# Single substitutions in a minibinder against Kluyveromyces KLLA0A02431p

## The starting design and its pose

The starting design was a helical minibinder of 82 residues, modelled against KLLA0A02431p from Kluyveromyces. The target sequence may represent a single domain of that protein.

Target: MDIDWESAHHELLQFLIHEVKEYLSFDPNSTFYALALDIEFDHLRVSIALNTIAKHERILKQYYLGDETNSEEKFDIKYNTGDWEDGIFANKFLVDSETFDNFTRVASDEQVESVNAKFRATAWSVLKKFVDTNEYESIPKVRPFVAFVIDHDEEVEDALRLAKEAGTSEL

Starting design: MLSEEEKKKLLEEYEEEVIEGFESYDPSLSKILSAYIDFLFENPDVKPDPKIVELLEKAAKNPEKFGKYKRAIKFILEAAKR

Predicted starting complex, target first:
């Protein structure tokens, strides 16, 4: 599988710009504390998610109904997209199903790891470019605001550490 | 206030979406689960169907794929025991 990562970067950046702009036009009253690129190696899927404090607090209330949780668990819930109420609003696959399925059928572990590393690096590179755009600036934000990339295998703590290193997290 | 018949119909509709969402690994699975959880939270007299329990117990044994949903899964499994 021969991916043109420069083209993928451009297409993904345009995807973010377009979809965030469209989403905000349909949700004019929300303010957000976090933007996530939720990535999945299967078919190189990138999903965009935004979340609000109100949605986060509803999830906490439902999970714990007045019981206290420790601060580490609350923090993990706050930035784990699997715990976000209707957070993901757009998806893009960087490869078609046939191309990806053919690759995984024959690829070595080393080839899979190489593609996954480039995919993750591309997602971060795109996010770093996106935070400099007018569309990012236009997101109504509650501060501190965090923009990050996260895989379903990844701990929230690791993703947020990378976001701080990338300069996309105000935490 | 929902009637018992309305609750049963909504339960079935939510549970169909949950089953399909797990089977297809739907990109919107967190949204599907949050809607079901909200329904269970607002209707404490309703219990998840045993088929949902079986599905979620299997999903919990695969944290590499479903680990980010572990709290949603836990909530629903606990609702089945109430």
């Amino acid at each position: 599988m021969d991916i043109d990562w420069e083209s993928a970067h451009h297409e993904l950046l345009q995807f973010l710009i377009h979809e965030v702009k469209e989403y905000l036009s349909f949700d004019p009253n929300s303010t957000f504390y976090a933007l996530a690129l939720d990535i999945e190696f299967d078919h190189l899927r990138v999903s965009i998610a935004l979340n609000t404090i109100a949605k986060h607090e509803r999830i906490l209330k439902q999970y714990y109904l007045g019981d206290e949780t420790n601060s580490e668990e609350k923090f993990d819930i706050k930035y784990n997209t699997g715990d976000w109420e209707d957070g993901i609003f757009a998806n893009k696959f960087l490869v078609d199903s046939e191309t990806f399925d053919n690759f995984t059928r024959v690829a070595s572990d080393e080839q899979v790891e190489s593609v996954n590393a480039k995919f993750r690096a591309t997602a971060w590179s795109v996010l770093k470019k996106f935070v400099d755009t007018n569309e990012y600036e236009s997101i109504p934000k509650v501060r501190p605001f965090v923009a990050f990339v996260i895989d379903h295998d990844e701990e929230v703590e690791d993703a947020l550490r990378l976001a701080k290193e990338a300069g996309t997290s105000e935490l | 206030m929902l009637s018992e018949e309305e609750k049963k119909k909504l339960l079935e509709e939510y549970e169909e979406e949950v089953i399909e969402g797990f089977e297809s690994y739907d990109p919107s699975l967190s949204k599907i689960l949050s809607a079901y959880i909200d329904f269970l939270f607002e209707n404490p007299d309703v219990k998840p169907d045993p088929k949902i329990v079986e599905l979620l117990e299997k999903a919990a044994k695969n944290p590499e794929k479903f680990g980010k949903y572990k709290r949603a899964i836990k909530f629903i499994l606990e609702a089945a025991k109430r």

Binder helices 2 and 4 lay against a target helix carrying Gln62 and Tyr63, and against the target segment from Asn80 to Asp86. Binder Arg71 formed salt bridges with an acidic cluster of target Glu73, Asp76 and Asp83, while binder Lys68 paired with target Asp38. Binder Pro27 rested on the target strand residues Arg45 and Asn91.

All structures and outcomes here reflect a computational prediction of the interface, not a laboratory measurement. Each mutant was made from, and compared with, the best design at that point, termed the reference.

## The loop near target His152, and helix 1

Lys65Gln, in the binder loop before helix 4, was predicted to diminish binding greatly. The lysine had only grazed target His152, and the mutant could not be placed on the target with confidence. Positive charge here may suit this acidic target, although so faint a contact did not explain the size of the loss.

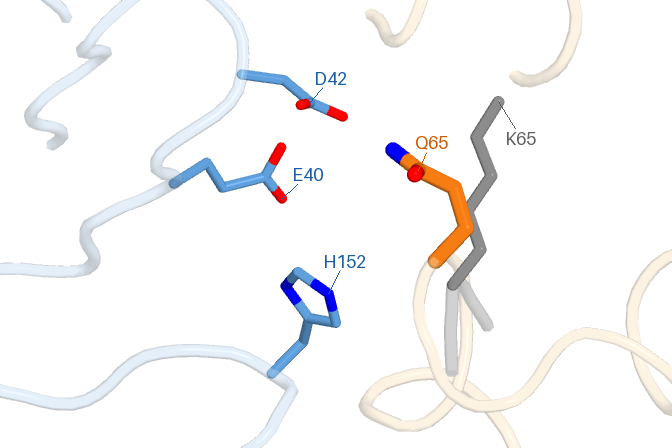
Lys65Gln near target Glu40, Asp42 and His152, with the old side chain in gray, the new one in orange and target residues in blue. Here and below, any dashes link polar atoms that lie close in one sampled model; the text follows the consensus of the predictions, so the two can differ.

Glu13Lys, in binder helix 1, ranked about level with the reference. Neither side chain made a lasting contact with the target, which probably explains why even a charge reversal mattered so little. The starting design remained the reference.

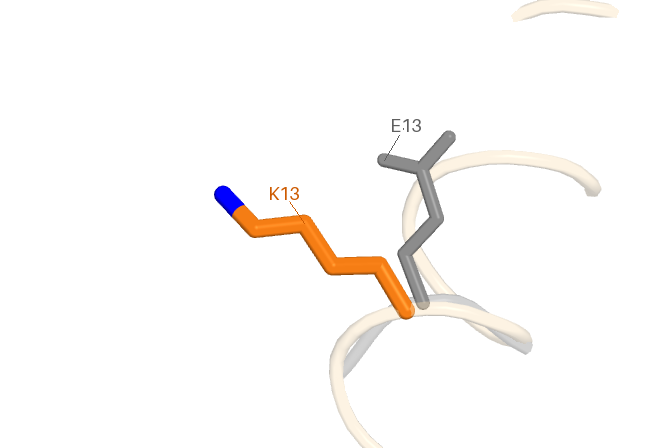
Glu13Lys, with no target residue near enough to be drawn.

With Lys65Arg in the binder loop, predicted affinity was higher, and this mutant became the reference. The arginine gave up the faint contact with target His152 and found no steady partner, but nearby binder Lys68 gained a hydrogen bond to target Thr81. Together with the glutamine result, this suggested a preference for positive charge, with any advantage of arginine over lysine perhaps being indirect.

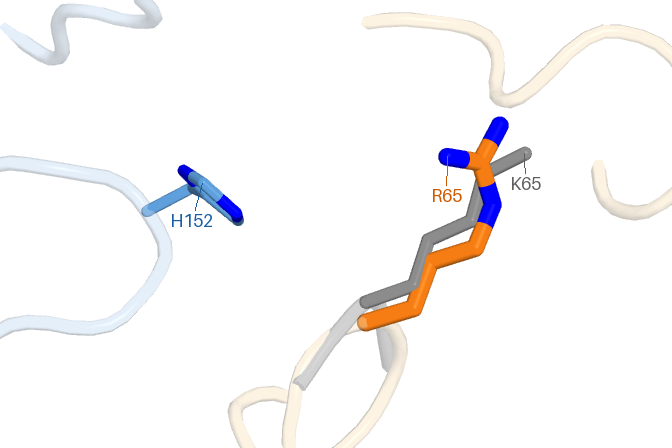
Lys65Arg beside target His152.

## Contacts around target Gly82 and Gln62

Ala72Lys, in binder helix 4, was predicted to boost binding and was carried forward. Whereas alanine had scarcely reached target Tyr63, lysine lay against Tyr63 and Asp83 and hydrogen-bonded to the backbone of target Trp84. Binder Ser30 and Ser34 also gained hydrogen bonds to the target backbone, at Gly82 and Glu85 respectively. Lysine plausibly suited the site because its long aliphatic stem could cover an aromatic ring while its amine entered an acidic neighbourhood.

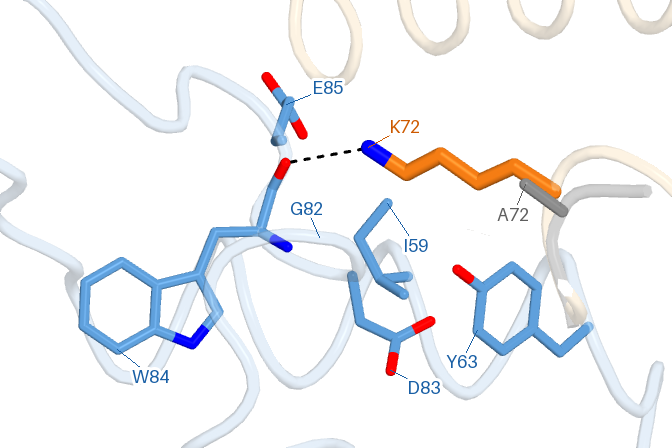
Ala72Lys among target Tyr63, Gly82, Asp83 and Trp84.

Ser28Tyr, in the binder loop before helix 2, left predicted affinity essentially unchanged and was not kept. Serine had only brushed target Ile88. Tyrosine spread over target Ile88, Phe89 and Asn91 and hydrogen-bonded to Asn91, so a larger contact area did not by itself improve the design.

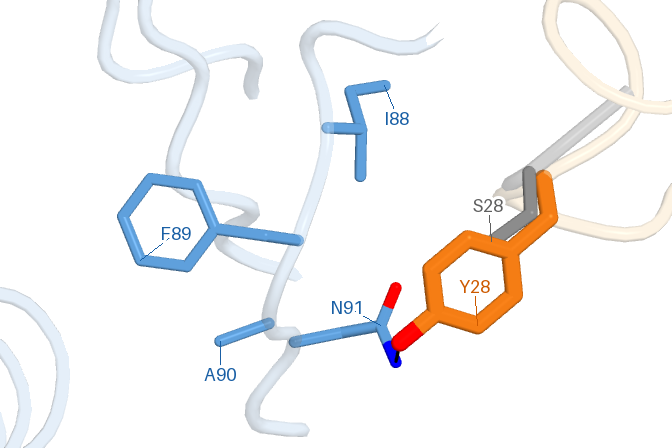
Ser28Tyr with target Ile88, Phe89, Ala90 and Asn91.

The Ser30Ala mutant, altered in binder helix 2, was comparable to the reference by the score. Serine had hydrogen-bonded to the backbone of target Thr81, Gly82 and Trp84, whereas alanine kept only the close fit against Gly82. Binder Lys72 also moved its hydrogen bond from the backbone of target Trp84 to that of Asp83. Small size may therefore have mattered more than the hydroxyl. Serine was retained.

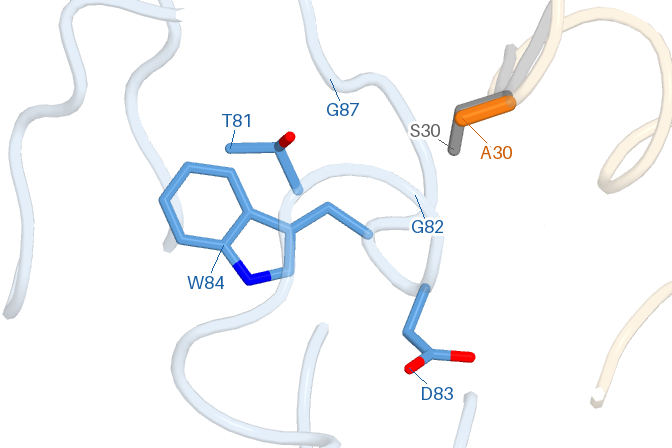
Ser30Ala against target Thr81, Gly82, Asp83 and Trp84.

Asp38Asn, further along binder helix 2, made no appreciable difference to the ranking and was not adopted. Both side chains hydrogen-bonded to target Gln62. As they have similar shapes, the result suggested that the negative charge alone counted for little here.

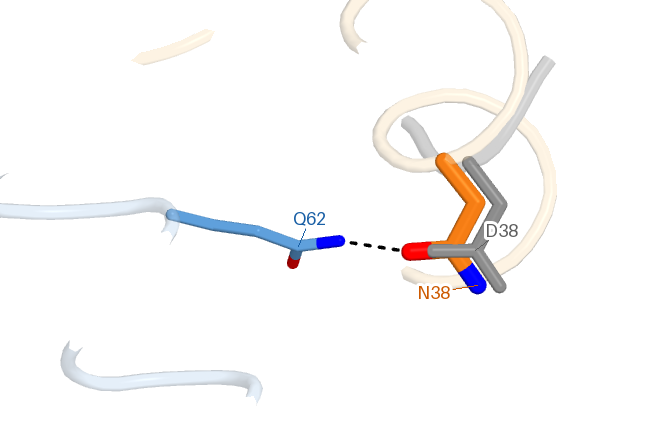
Binder Asp38Asn next to target Gln62.

Tyr69Gln, in the binder loop before helix 4, ranked far lower. The tyrosine had rested on target Gly82, which glutamine hardly reached, and the binder shifted. Binder Tyr25 lost target Glu40, and binder Pro27 lost target Arg45 and Asn91. Binder Phe41 gained contact with target Ile59 and Tyr63, but binder Glu42 came close to the like-charged target Asp86. Glycine leaves its backbone exposed, and a broad ring against it may have helped to fix the pose.

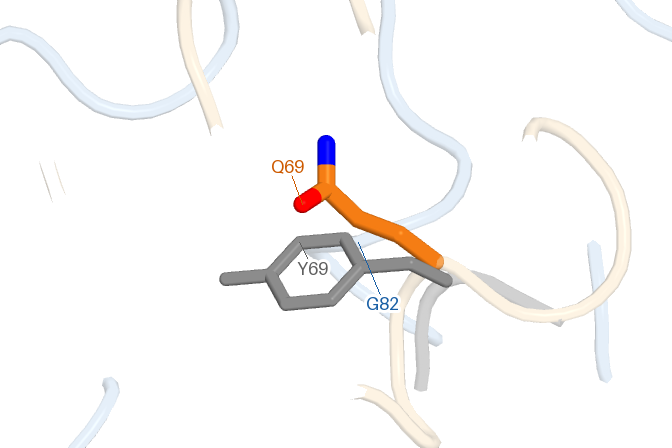
Tyr69Gln beside target Gly82.

## The acidic cluster and the neighbouring target backbone

Predicted affinity was much lower for Arg71Phe, in binder helix 4. Arginine had lain against target Tyr63 and Ile77 while forming salt bridges with Glu73, Asp76 and Asp83. In the shifted pose, phenylalanine instead met target Glu22, Tyr23 and Phe26, and binder Tyr25 and Ser34 lost target Glu40 and Glu85, respectively. A neutral ring cannot balance clustered carboxylates, so the substitution probably removed an anchor.

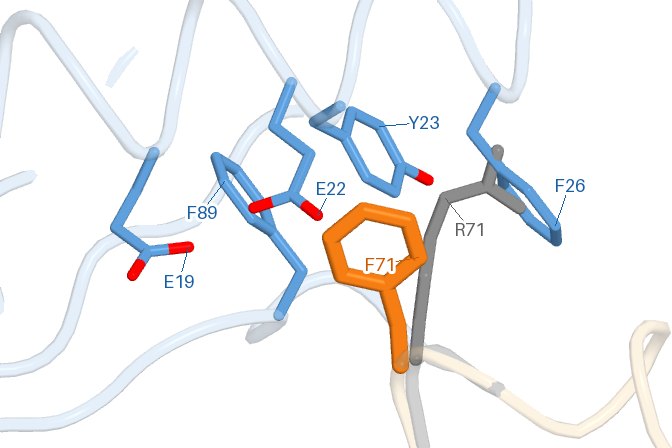
Arg71Phe near target Glu22, Tyr23 and Phe26, with the old binder laid onto the new pose.

Ser30Tyr, in binder helix 2, was markedly inferior by the score. The serine's hydrogen bonds to the backbone of target Thr81, Gly82 and Trp84 gave way to bonds at Gly87 and Ile88, and the ring contacted target Gly82, Trp84, Glu85, Asp86 and Ile88. Binder Lys31 and Lys72 gained hydrogen bonds too, so the contacts alone did not explain the loss. Since alanine had been tolerated, the likeliest cause was excess bulk where the two chains approached closely.

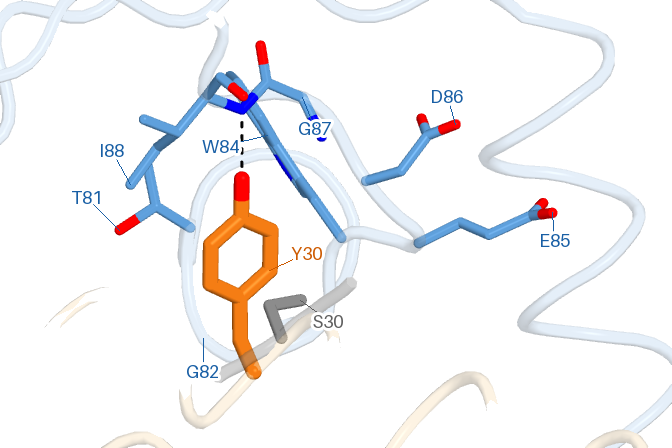
Ser30Tyr with target Gly82, Trp84, Glu85, Asp86, Gly87 and Ile88.

Arg71Tyr, in binder helix 4, was predicted to diminish binding sharply. The binder adopted a different pose, with tyrosine away from the acidic cluster, lying against target Glu22, Tyr23 and Phe26 and hydrogen-bonding to the backbone of Glu22 and Tyr23. Adding a hydroxyl to the ring apparently could not replace the charge and reach of arginine.

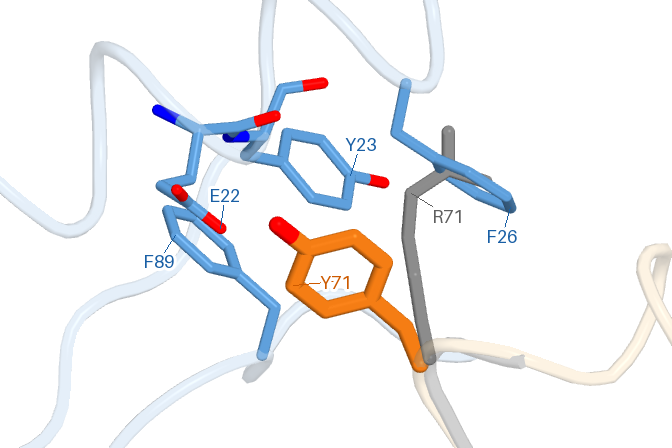
Arg71Tyr near target Glu22, Tyr23 and Phe26, with the old binder superimposed on the new pose.

## Positions facing target Glu40, Gln62 and Tyr63

Tyr25Gly, in the binder loop before helix 2, ranked lower than the reference, which still carried Lys65Arg and Ala72Lys. Tyrosine had leaned on target Glu40, while glycine made no persistent contact. Both the missing contact and greater loop flexibility may have contributed.

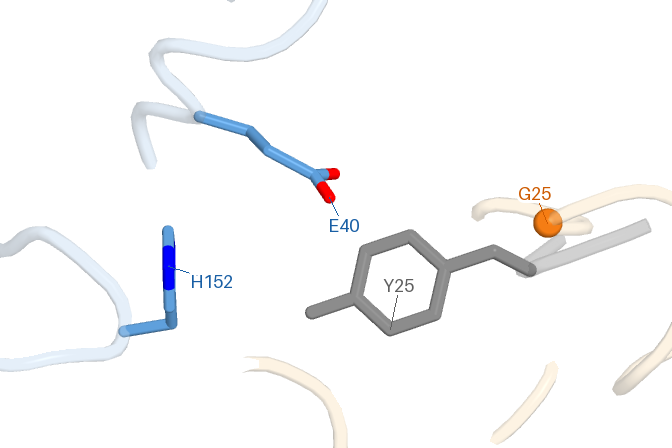
Tyr25Gly with target Glu40 and His152.

For Ile37Phe, in binder helix 2, predicted affinity was lower. Isoleucine made only marginal contact with target Gln62 in the reference, and phenylalanine pressed against both Gln62 and Tyr63. However, binder Pro27 moved from target Arg45 and Asn91 to Phe93, and binder Ser30 lost its hydrogen bond to the backbone of target Gly82. The larger ring seemed to gain local contact at the expense of the fit elsewhere.

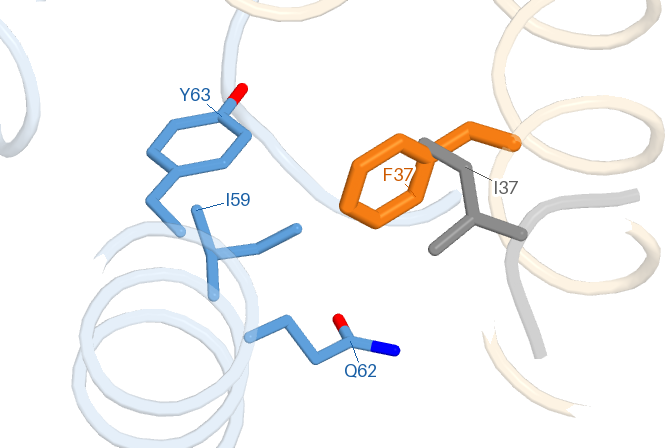
Ile37Phe facing target Ile59, Gln62 and Tyr63.

Phe75Lys, in binder helix 4, proved far inferior by the score. Phenylalanine had covered target Gln62, whereas lysine lay against target Tyr63 and hydrogen-bonded to its backbone. The pose shifted, separating binder Pro27 from target Arg45 and Asn91 and bringing binder Asp38 near the like-charged target Asp86. Despite the target's acidity, this position appeared to need a nonpolar surface more than a positive charge.

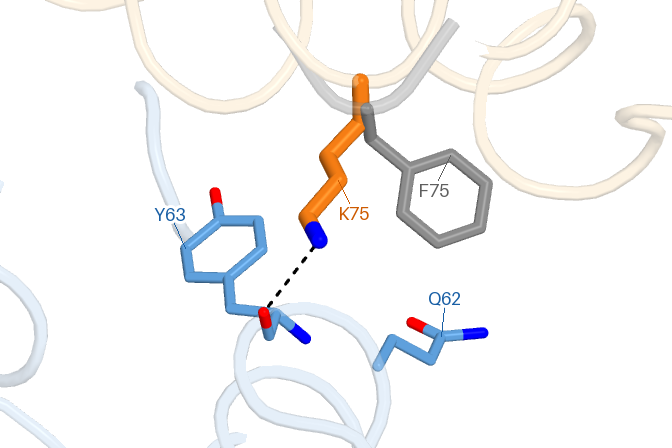
Phe75Lys beside target Gln62 and Tyr63.

Lys72Asn, also in binder helix 4, gave a much lower predicted affinity. Asparagine hydrogen-bonded to target Tyr63 and the backbone of Gly82, in place of the lysine's packing against Tyr63 and Asp83 and its bond to the Trp84 backbone. Binder Lys31 and Ile37 gained contacts, but binder Ser30 and Ser34 lost their bonds to target Gly82 and Glu85, and binder Phe75 left target Gln62. A short, neutral amide presumably lacked the length and charge that suited this site.

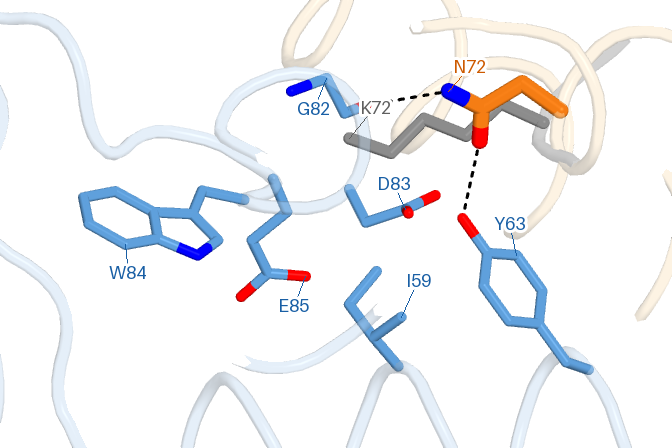
Lys72Asn among target Tyr63, Gly82, Asp83 and Trp84.

The binder loop mutant Tyr25Asn ranked on a par with the reference and was not carried forward. Contact with target Glu40 was replaced by a hydrogen bond from the residue's own backbone to target Arg45, and binder Ile37 settled against target Gln62. Read alongside the glycine result, this suggested that position 25 benefited from a side chain, though not necessarily an aromatic one.

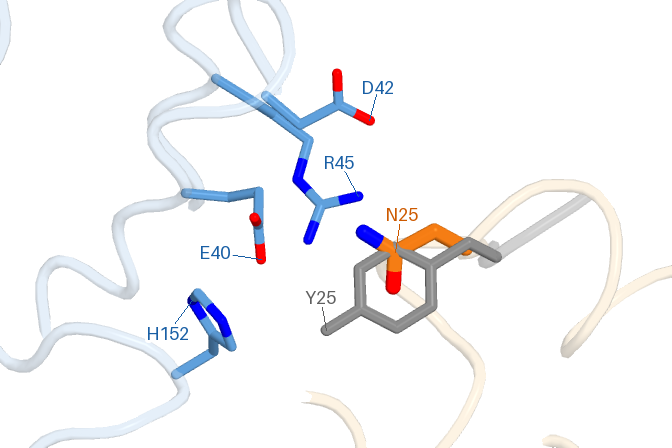
Tyr25Asn near target Glu40, Asp42, Arg45 and His152.

Asp38Ala, in binder helix 2, was superior by the score and became the reference. Alanine gave up the hydrogen bond to target Gln62 and only skimmed that residue, while binder Ile37 closed against it. Because asparagine had made no difference, charge removal alone was an unlikely cause, and the same Ile37 contact had appeared in Tyr25Asn without benefit. The small size and high helix propensity of alanine may have helped the helix to seat.

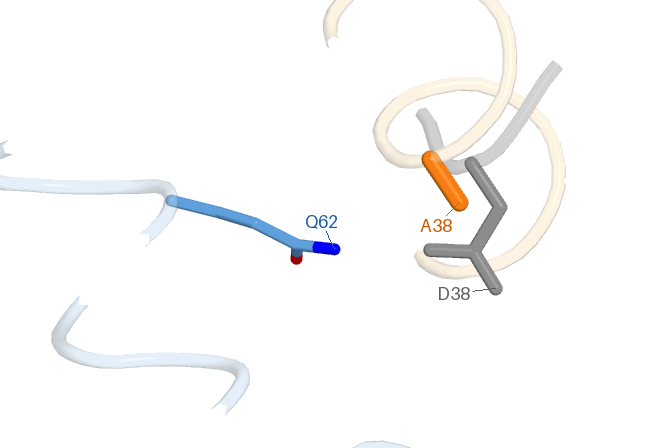
Binder Asp38Ala next to target Gln62.

## The complete interface

The best design combined Lys65Arg, Ala72Lys and Asp38Ala. It ranked far higher than the starting design, and its interface was predicted with confidence. In this model, binder Arg65 formed a salt bridge with target Asp42, which had not been evident when the arginine was introduced.

Final design: MLSEEEKKKLLEEYEEEVIEGFESYDPSLSKILSAYIAFLFENPDVKPDPKIVELLEKAAKNPERFGKYKRKIKFILEAAKR

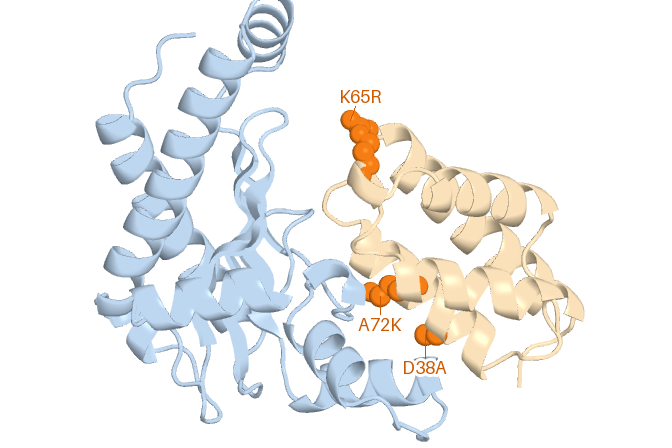
The whole final complex, with the target in pale blue, the binder in pale orange and the side chains that differ from the start as orange spheres.

The predictions favored long, positively charged binder side chains directed at the target's acidic surface: Arg71 at the cluster of Glu73, Asp76 and Asp83, Lys72 across Tyr63 and Asp83, and Arg65 near Asp42. Every neutral replacement of a basic residue at these positions was heavily penalized. They also favored aromatic rings at binder positions 69 and 75, against target Gly82 and Gln62, where the polar replacements shifted the pose. Binder Pro27, Phe41 and Lys68 contacted the target in both the starting and final designs, but were never varied.

Along binder helix 2, the predictions favored modest size: serine or alanine at position 30, isoleucine over phenylalanine at 37, and alanine at 38. Binder position 25 accepted tyrosine or asparagine but fared worse with glycine. The changes to avoid, by these predictions, were neutralizing the basic residues, removing the rings at 69 and 75, and placing bulky rings at 30 or 37, where added contacts came with lower predicted affinity.